The target is the SPP1 gp16-like head completion protein.

Target sequence: MSRRSVHSAIDRLGKEIDVLIEAKVGSDEFNNPEYQWIQSHTTRCVRTYPNRNTELNNRGGPRKQDHPVFLFGRDDAPDSNARIRYDGTLYELESPTVYDTHVAIFGKLVTETE

Starting antibody Fv, with heavy (HC) and light (LC) chains each numbered sequentially: VH: QVQLQESGPGLVKPSETLSLTCTVSGFSLSDATVHWVRQAPGKGLEWLGVISTQGGTGYNTPFTSRLTISVDTSKNQFSLKLSSVTAADTAVYYCARLGPRFDLHWGQGTLVTVSS VL: EIVLTQSPDFQSVTPKEKVTITCRASQSVGRFLHWYQQKPDQSPKLLIKHISELESGIPSRFSGSGSGTDFTLTINSLEAEDAATYYCQQDSNALWTFGQGTKLEIK

All structures and binding outcomes described here are computed predictions, not laboratory measurements.

## Design 1: HC L98S and LC R31E

The starting Fv is the current lead. HC L98S shortens a leucine resting on target Gln39, while LC R31E reverses the charge of an arginine that lies against target Arg44 and forms a salt bridge with Asp76. Predicted affinity decreases sharply, and no reliable binding pose emerges. A glutamate might suit target Arg44 but would probably repel Asp76; the lost leucine packing may also matter.

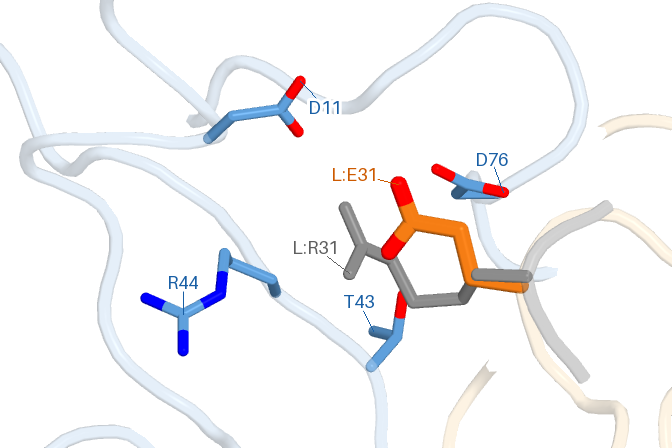
LC R31E overlaid on the lead's pose, with the old side chain gray, the new one orange, and target Asp11, Thr43, Arg44 and Asp76 blue. The close-ups each come from a single predicted structure, whose polar contacts are dashed; the text follows the consensus of the predictions, so the two can differ.

## Design 2: LC F32K and S92L

LC F32K replaces a ring lying against target His41, Thr43 and Asp76, and LC S92L replaces a serine that grazes His41. The design comes out far behind in the prediction, with its placement uncertain. Partly burying a lysine's charge could be costly, as could putting leucine in polar surroundings.

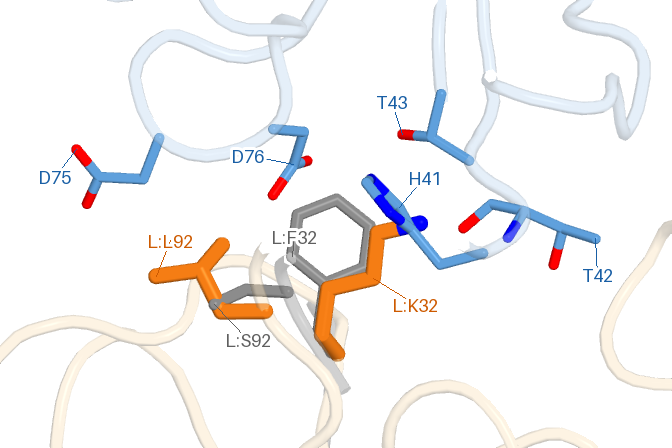
LC F32K and S92L overlaid on the lead's pose, near target His41, Thr43 and Asp76.

## Design 3: LC D91Y

LC D91Y puts a large aromatic ring in place of an aspartate that only brushes target Ser40 and His41. This edit is expected to hurt badly, and the complex has no dependable geometry. Such light contacts do not explain the loss; the aspartate may instead help organize its own loop.

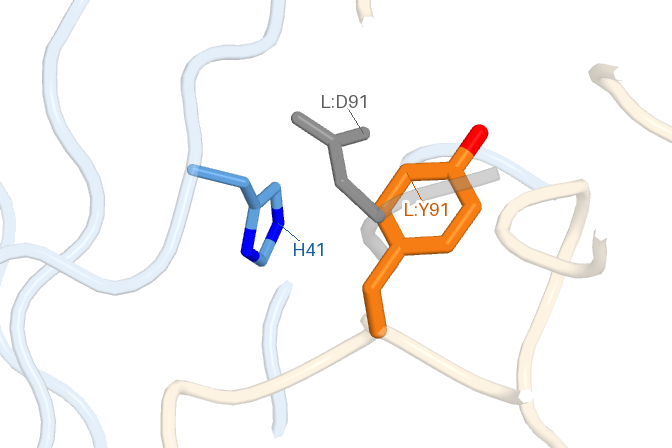
LC D91Y beside target His41.

## Design 4: LC F32P and D91Y

LC D91Y, near target Ser40 and His41, is now paired with LC F32P, which removes the ring covering target His41, Thr43 and Asp76. The pair falls far behind the current lead in the prediction and finds no settled pose. Proline may distort the loop, but the tyrosine edit already produces a large loss alone.

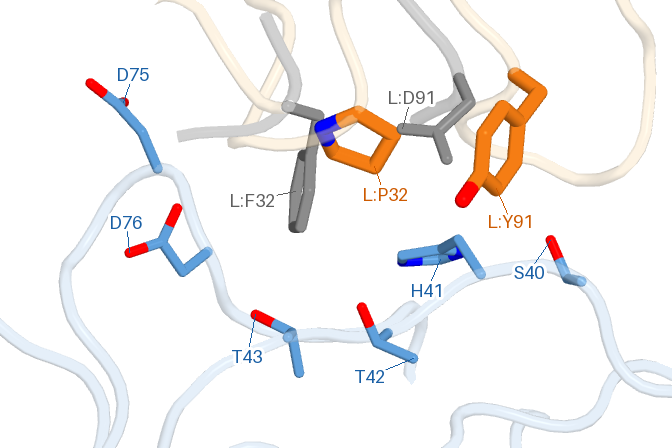
LC F32P and D91Y with target Ser40, His41, Thr43 and Asp76.

## Design 5: LC D91T

LC D91T exchanges the same aspartate, at the margin of target Ser40 and His41, for a small, neutral, polar residue. Predicted affinity again decreases steeply, with no trustworthy pose. Since threonine and tyrosine both fare poorly, bulk alone is an unlikely cause. The aspartate's charge or particular shape probably matters.

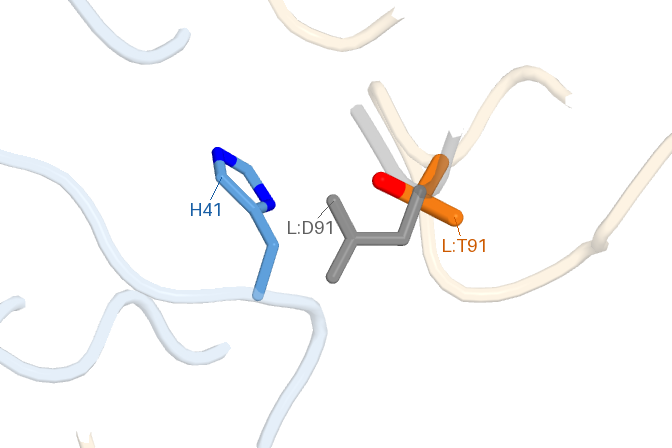
LC D91T beside target His41.

## Design 6: HC T33R

HC T33R introduces a long, charged side chain where threonine nestles against target Ile38 and Gln39. The prediction puts it far behind and leaves the binding mode unresolved. Arginine is probably too large for this spot, and its charge is a poor partner for the target's isoleucine.

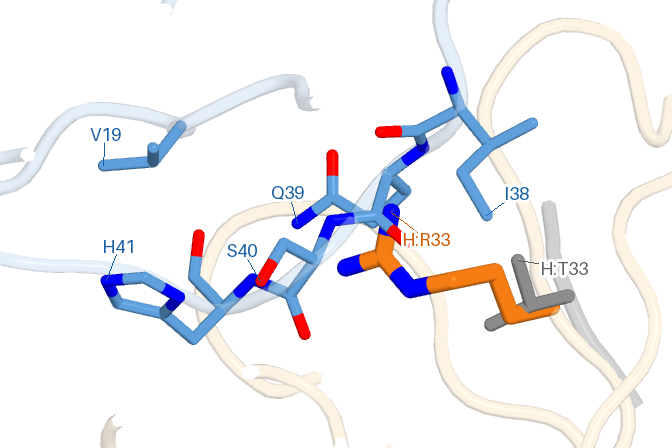
HC T33R overlaid on the lead's pose, near target Ile38, Gln39 and Ser40.

## Design 7: HC G55E and LC G30Y

Two glycines acquire side chains: HC G55E where the antibody skims target Lys24 and Val25, and LC G30Y where it skims Asp75 and Asp76. Together they are expected to hurt greatly, and no clear pose results. Glycine permits tight turns and close approaches, so either edit might strain a loop or crowd the target.

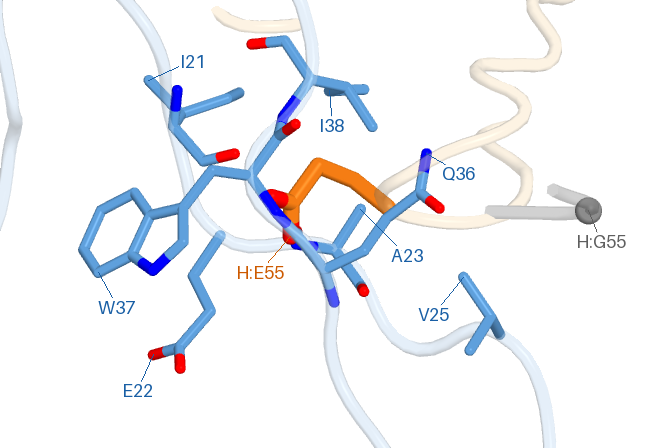
HC G55E overlaid on the lead's pose, near target Ala23, Val25 and Gln36.

## Design 8: HC D31Q and Q54S

HC D31Q neutralizes an aspartate paired with target Arg85, and HC Q54S shortens a glutamine leaning on target Gln36. A large decrease in predicted affinity follows, without a credible pose. Losing the salt bridge is a plausible cause, though its effect cannot be separated from that of the reduced packing.

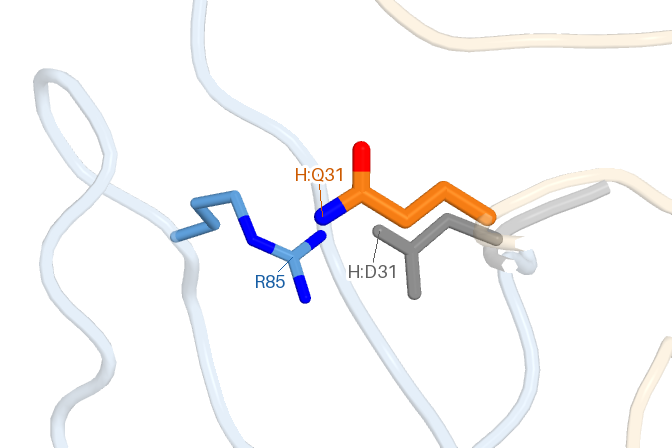
HC D31Q overlaid on the lead's pose, beside target Arg85.

## Design 9: LC K49N and N93H

LC K49N removes a framework lysine that forms a salt bridge with target Glu16. LC N93H enlarges an asparagine in faint contact with target Ile21, Ser40 and His41. This design comes out far behind in the prediction, too uncertainly placed to assign contacts. The missing charge pair, an ill-fitting histidine ring or both could be responsible.

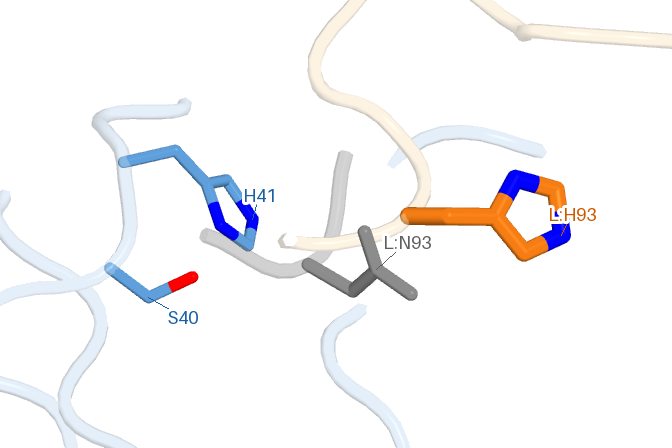
LC N93H overlaid on the lead's pose, near target Ser40 and His41.

## Design 10: HC G55S and LC D91N

HC G55S adds a small side chain at the edge of target Lys24 and Val25, and LC D91N turns the acid near target Ser40 and His41 into an amide. Predicted affinity decreases greatly, and the pose is poorly defined. Asparagine keeps roughly the aspartate's shape, so the result fits a need for charge at LC 91, although losing the glycine could also account for it.

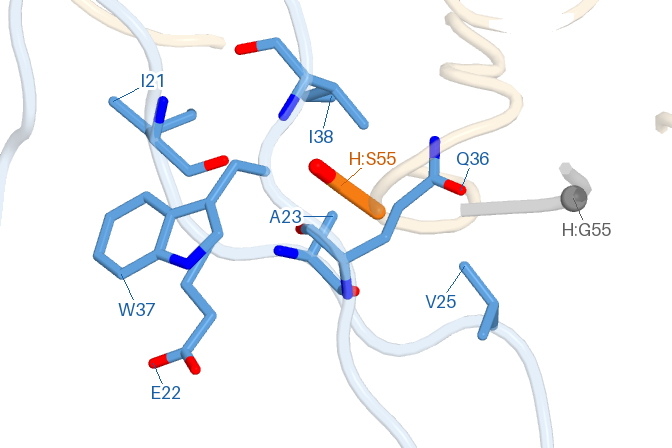
HC G55S overlaid on the lead's pose, near target Ala23, Val25 and Gln36.

## Design 11: LC S28K and S92R

LC S28K replaces a serine hydrogen-bonded to target Asp75, and LC S92R replaces one that just reaches His41. The design comes out ahead in the prediction and becomes the current lead, carrying both edits forward.

LC Arg92 forms a salt bridge with target Asp79 and a hydrogen bond to the backbone of Asp75, while its own backbone bonds to target His41. LC Lys28 only grazes Asp75. LC Arg31 gains packing against target Thr43 but loses its salt bridge to Asp76, and the bridge from LC Lys49 to target Glu16 also disappears. Added positive charge probably suits the target's cluster of aspartates. The contacts point toward the arginine, but neither edit is tested alone.

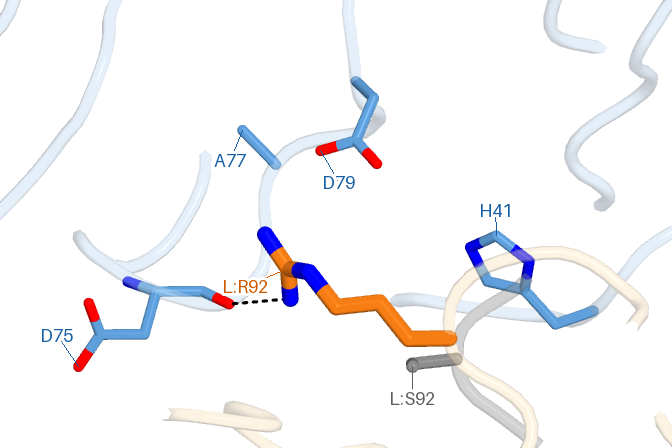
LC S92R with target His41, Asp75, Ala77 and Asp79.

## Design 12: LC E53H

LC E53H removes a negative charge lying close to another, target Glu16. Predicted affinity is essentially unchanged, and the edit is not kept. The histidine makes no lasting target contact. The backbones of HC Gly99 and Phe102 gain hydrogen bonds to target Gln39 and Thr42, respectively, while LC His50 loses a bond to Thr42 and LC Arg31 stops resting on target Arg44. Any relief of repulsion appears small or offset by these exchanges.

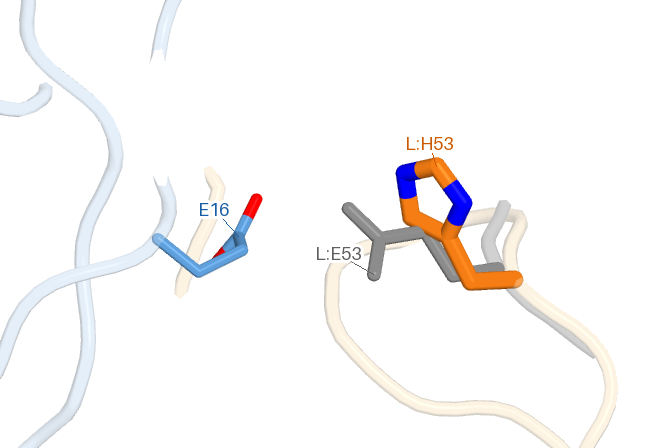
LC E53H beside target Glu16.

## Design 13: HC R101L

HC R101L substitutes leucine for an arginine that hydrogen-bonds through its backbone to target Asp18. Predicted affinity increases, and the edit joins the current lead.

The leucine keeps the backbone bond and settles against target Glu16 and Ile17. Nearby, HC Thr33 gains a hydrogen bond to the backbone of target Gln39, and HC Leu98 gains packing against that residue. Despite the neighboring acids, this site seems to reward a nonpolar side chain, which can cover the isoleucine and the carbon stem of the glutamate.

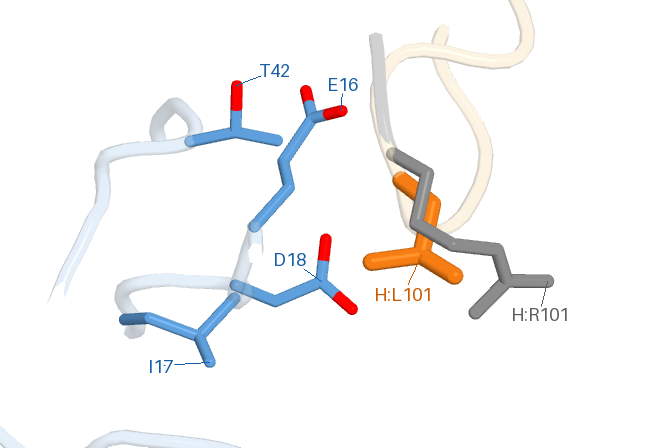
HC R101L with target Glu16, Ile17, Asp18 and Thr42.

## Design 14: LC R31K and N93E

LC R31K alters an arginine that now forms a salt bridge with target Asp11 and lies against Thr43 and Asp76. LC N93E replaces an asparagine now hydrogen-bonded to target Asp79 and, through its backbone, to His41. The combination is expected to hurt severely and yields no convincing pose. Glutamate probably repels target Asp79, and lysine may not reproduce the reach and broad bonding surface of arginine.

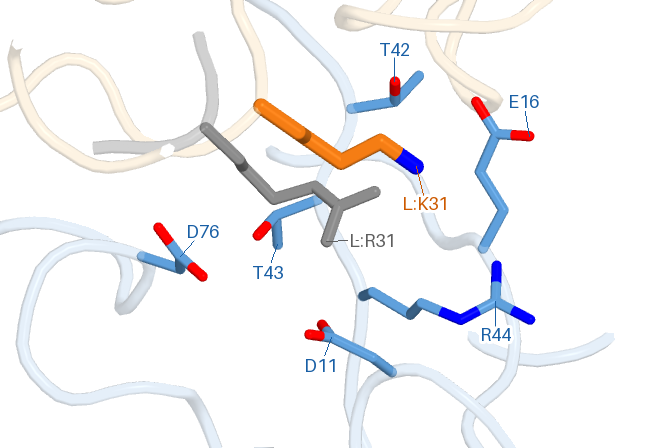
LC R31K overlaid on the lead's pose, near target Asp11, Thr43, Arg44 and Asp76.

## Design 15: HC L101I and F102R

HC L101I moves the branch point of the side chain covering target Glu16 and Ile17, and HC F102R replaces a ring resting on Thr42. The prediction places this design behind the current lead.

The antibody shifts, leaving HC Ile101 without a stable contact and HC Arg102 just brushing target His41. New hydrogen bonds form to target Lys24, Gln36 and Gln39, but HC Asp31 loses its salt bridge to target Arg85, and HC Thr33 loses its packing on Ile38 and its bond to the Gln39 backbone. Trading the ring for a charge may drive the shift, though the isoleucine could contribute.

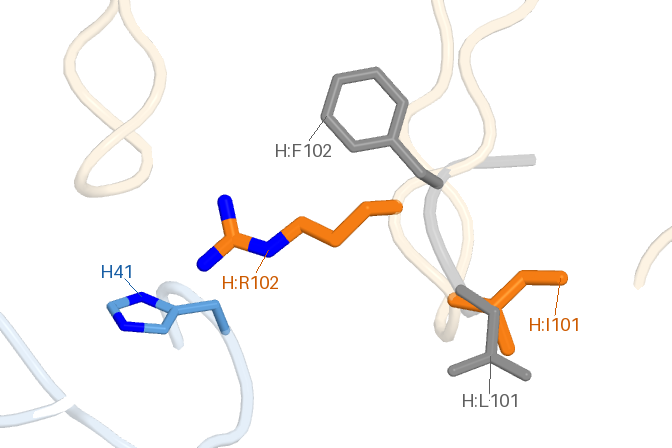
HC L101I and F102R near target His41, with the previous binder overlaid on the new pose.

## Design 16: HC P100A and L101I

HC L101I, over target Glu16 and Ile17, is combined with HC P100A, at a proline lightly touching target Asp18, Gln39 and Arg85. The design comes out about level in the prediction, and neither edit is kept. Isoleucine preserves the leucine's packing and its backbone bond to target Asp18, alanine remains peripheral, and contacts elsewhere are both gained and lost. Isoleucine thus seems tolerable, making HC F102R the likelier cause of the previous setback.

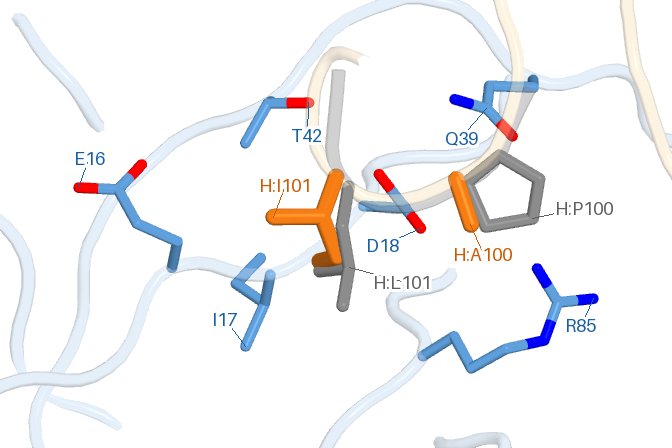
HC P100A and L101I with target Glu16, Ile17, Asp18 and Gln39.

## Design 17: HC G58M and LC F32N

HC G58M adds a flexible, nonpolar side chain at a glycine with no consistent target contact. LC F32N puts a small amide in place of the ring against target His41, Thr43 and Asp76. Predicted affinity increases, and both edits are kept.

HC Met58 reaches target Ile21 and Ala23, probably burying additional hydrophobic surface. LC Asn32 stays against target His41 and hydrogen-bonds to the backbone of Thr42, so an aromatic ring appears dispensable there. LC Lys28 now lies against target Asp75, while LC Arg92 loses its salt bridge to Asp79. Either edit, or both, may supply the gain.

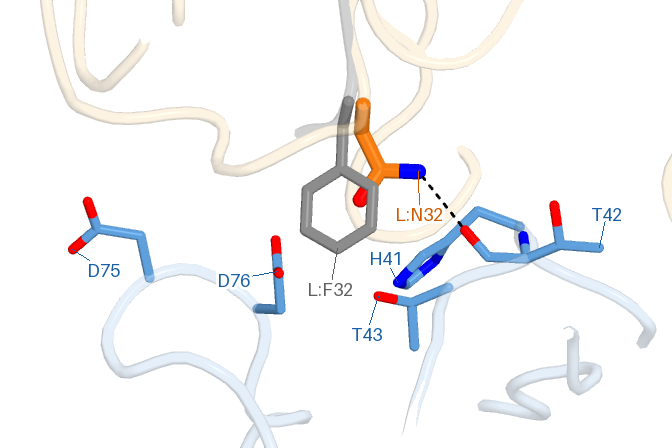
LC F32N with target His41, Thr42, Thr43 and Asp76.

## What the target asks of a binder

Design 17 is the best overall and comes out far ahead of the starting Fv in the prediction, with a confidently modelled interface. It carries HC G58M and R101L, and LC S28K, F32N and S92R.

Final sequence: VH: QVQLQESGPGLVKPSETLSLTCTVSGFSLSDATVHWVRQAPGKGLEWLGVISTQGGTMYNTPFTSRLTISVDTSKNQFSLKLSSVTAADTAVYYCARLGPLFDLHWGQGTLVTVSS VL: EIVLTQSPDFQSVTPKEKVTITCRASQKVGRNLHWYQQKPDQSPKLLIKHISELESGIPSRFSGSGSGTDFTLTINSLEAEDAATYYCQQDRNALWTFGQGTKLEIK

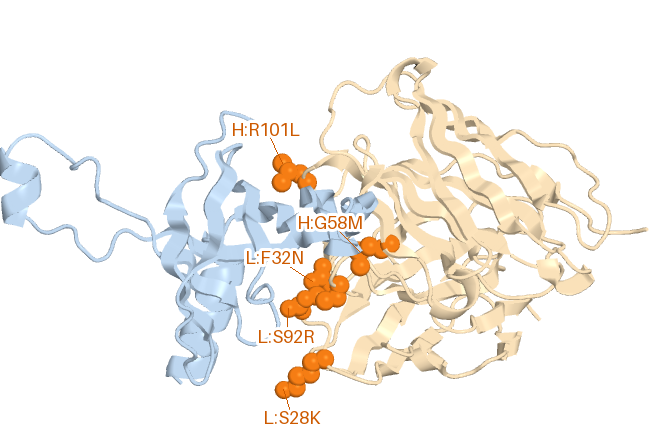
The final complex, with the target pale blue, the binder pale orange and side chains that differ from the start shown as orange spheres.

On the light chain, the predictions favor positive side chains facing the target's acids. In the final model, LC Lys28 pairs with target Asp75, LC Arg31 with Asp11 and Asp76, and LC Lys49 with Glu16, while LC Arg92 bonds to the backbone of Asp75 and Ala77. The target strand from Ser40 to Thr42 suits hydrogen-bonding partners, supplied by LC Asn32, LC His50 and the backbones of LC Asn93 and Ala94.

On the heavy chain, they favor aliphatic packing: leucine, or possibly isoleucine, at HC 101 over target Glu16 and Ile17, methionine at HC 58 over Ile21 and Ala23, and leucine at HC 98 on Gln39. Compact HC Thr33 fits against target Ile38 and Gln39, HC Ser52 and Gln54 meet Gln36, and acidic HC Asp31 pairs with Arg85.

The clearest things to avoid are arginine at HC 33 and replacement of LC Asp91, however slight its contacts look. On the less certain evidence of paired edits, the predictions also disfavor acids at LC 31 or 93, lysine or proline at LC 32, arginine at HC 102, removal of the charges at HC 31 or LC 49, and added side chains at HC Gly55 or LC Gly30.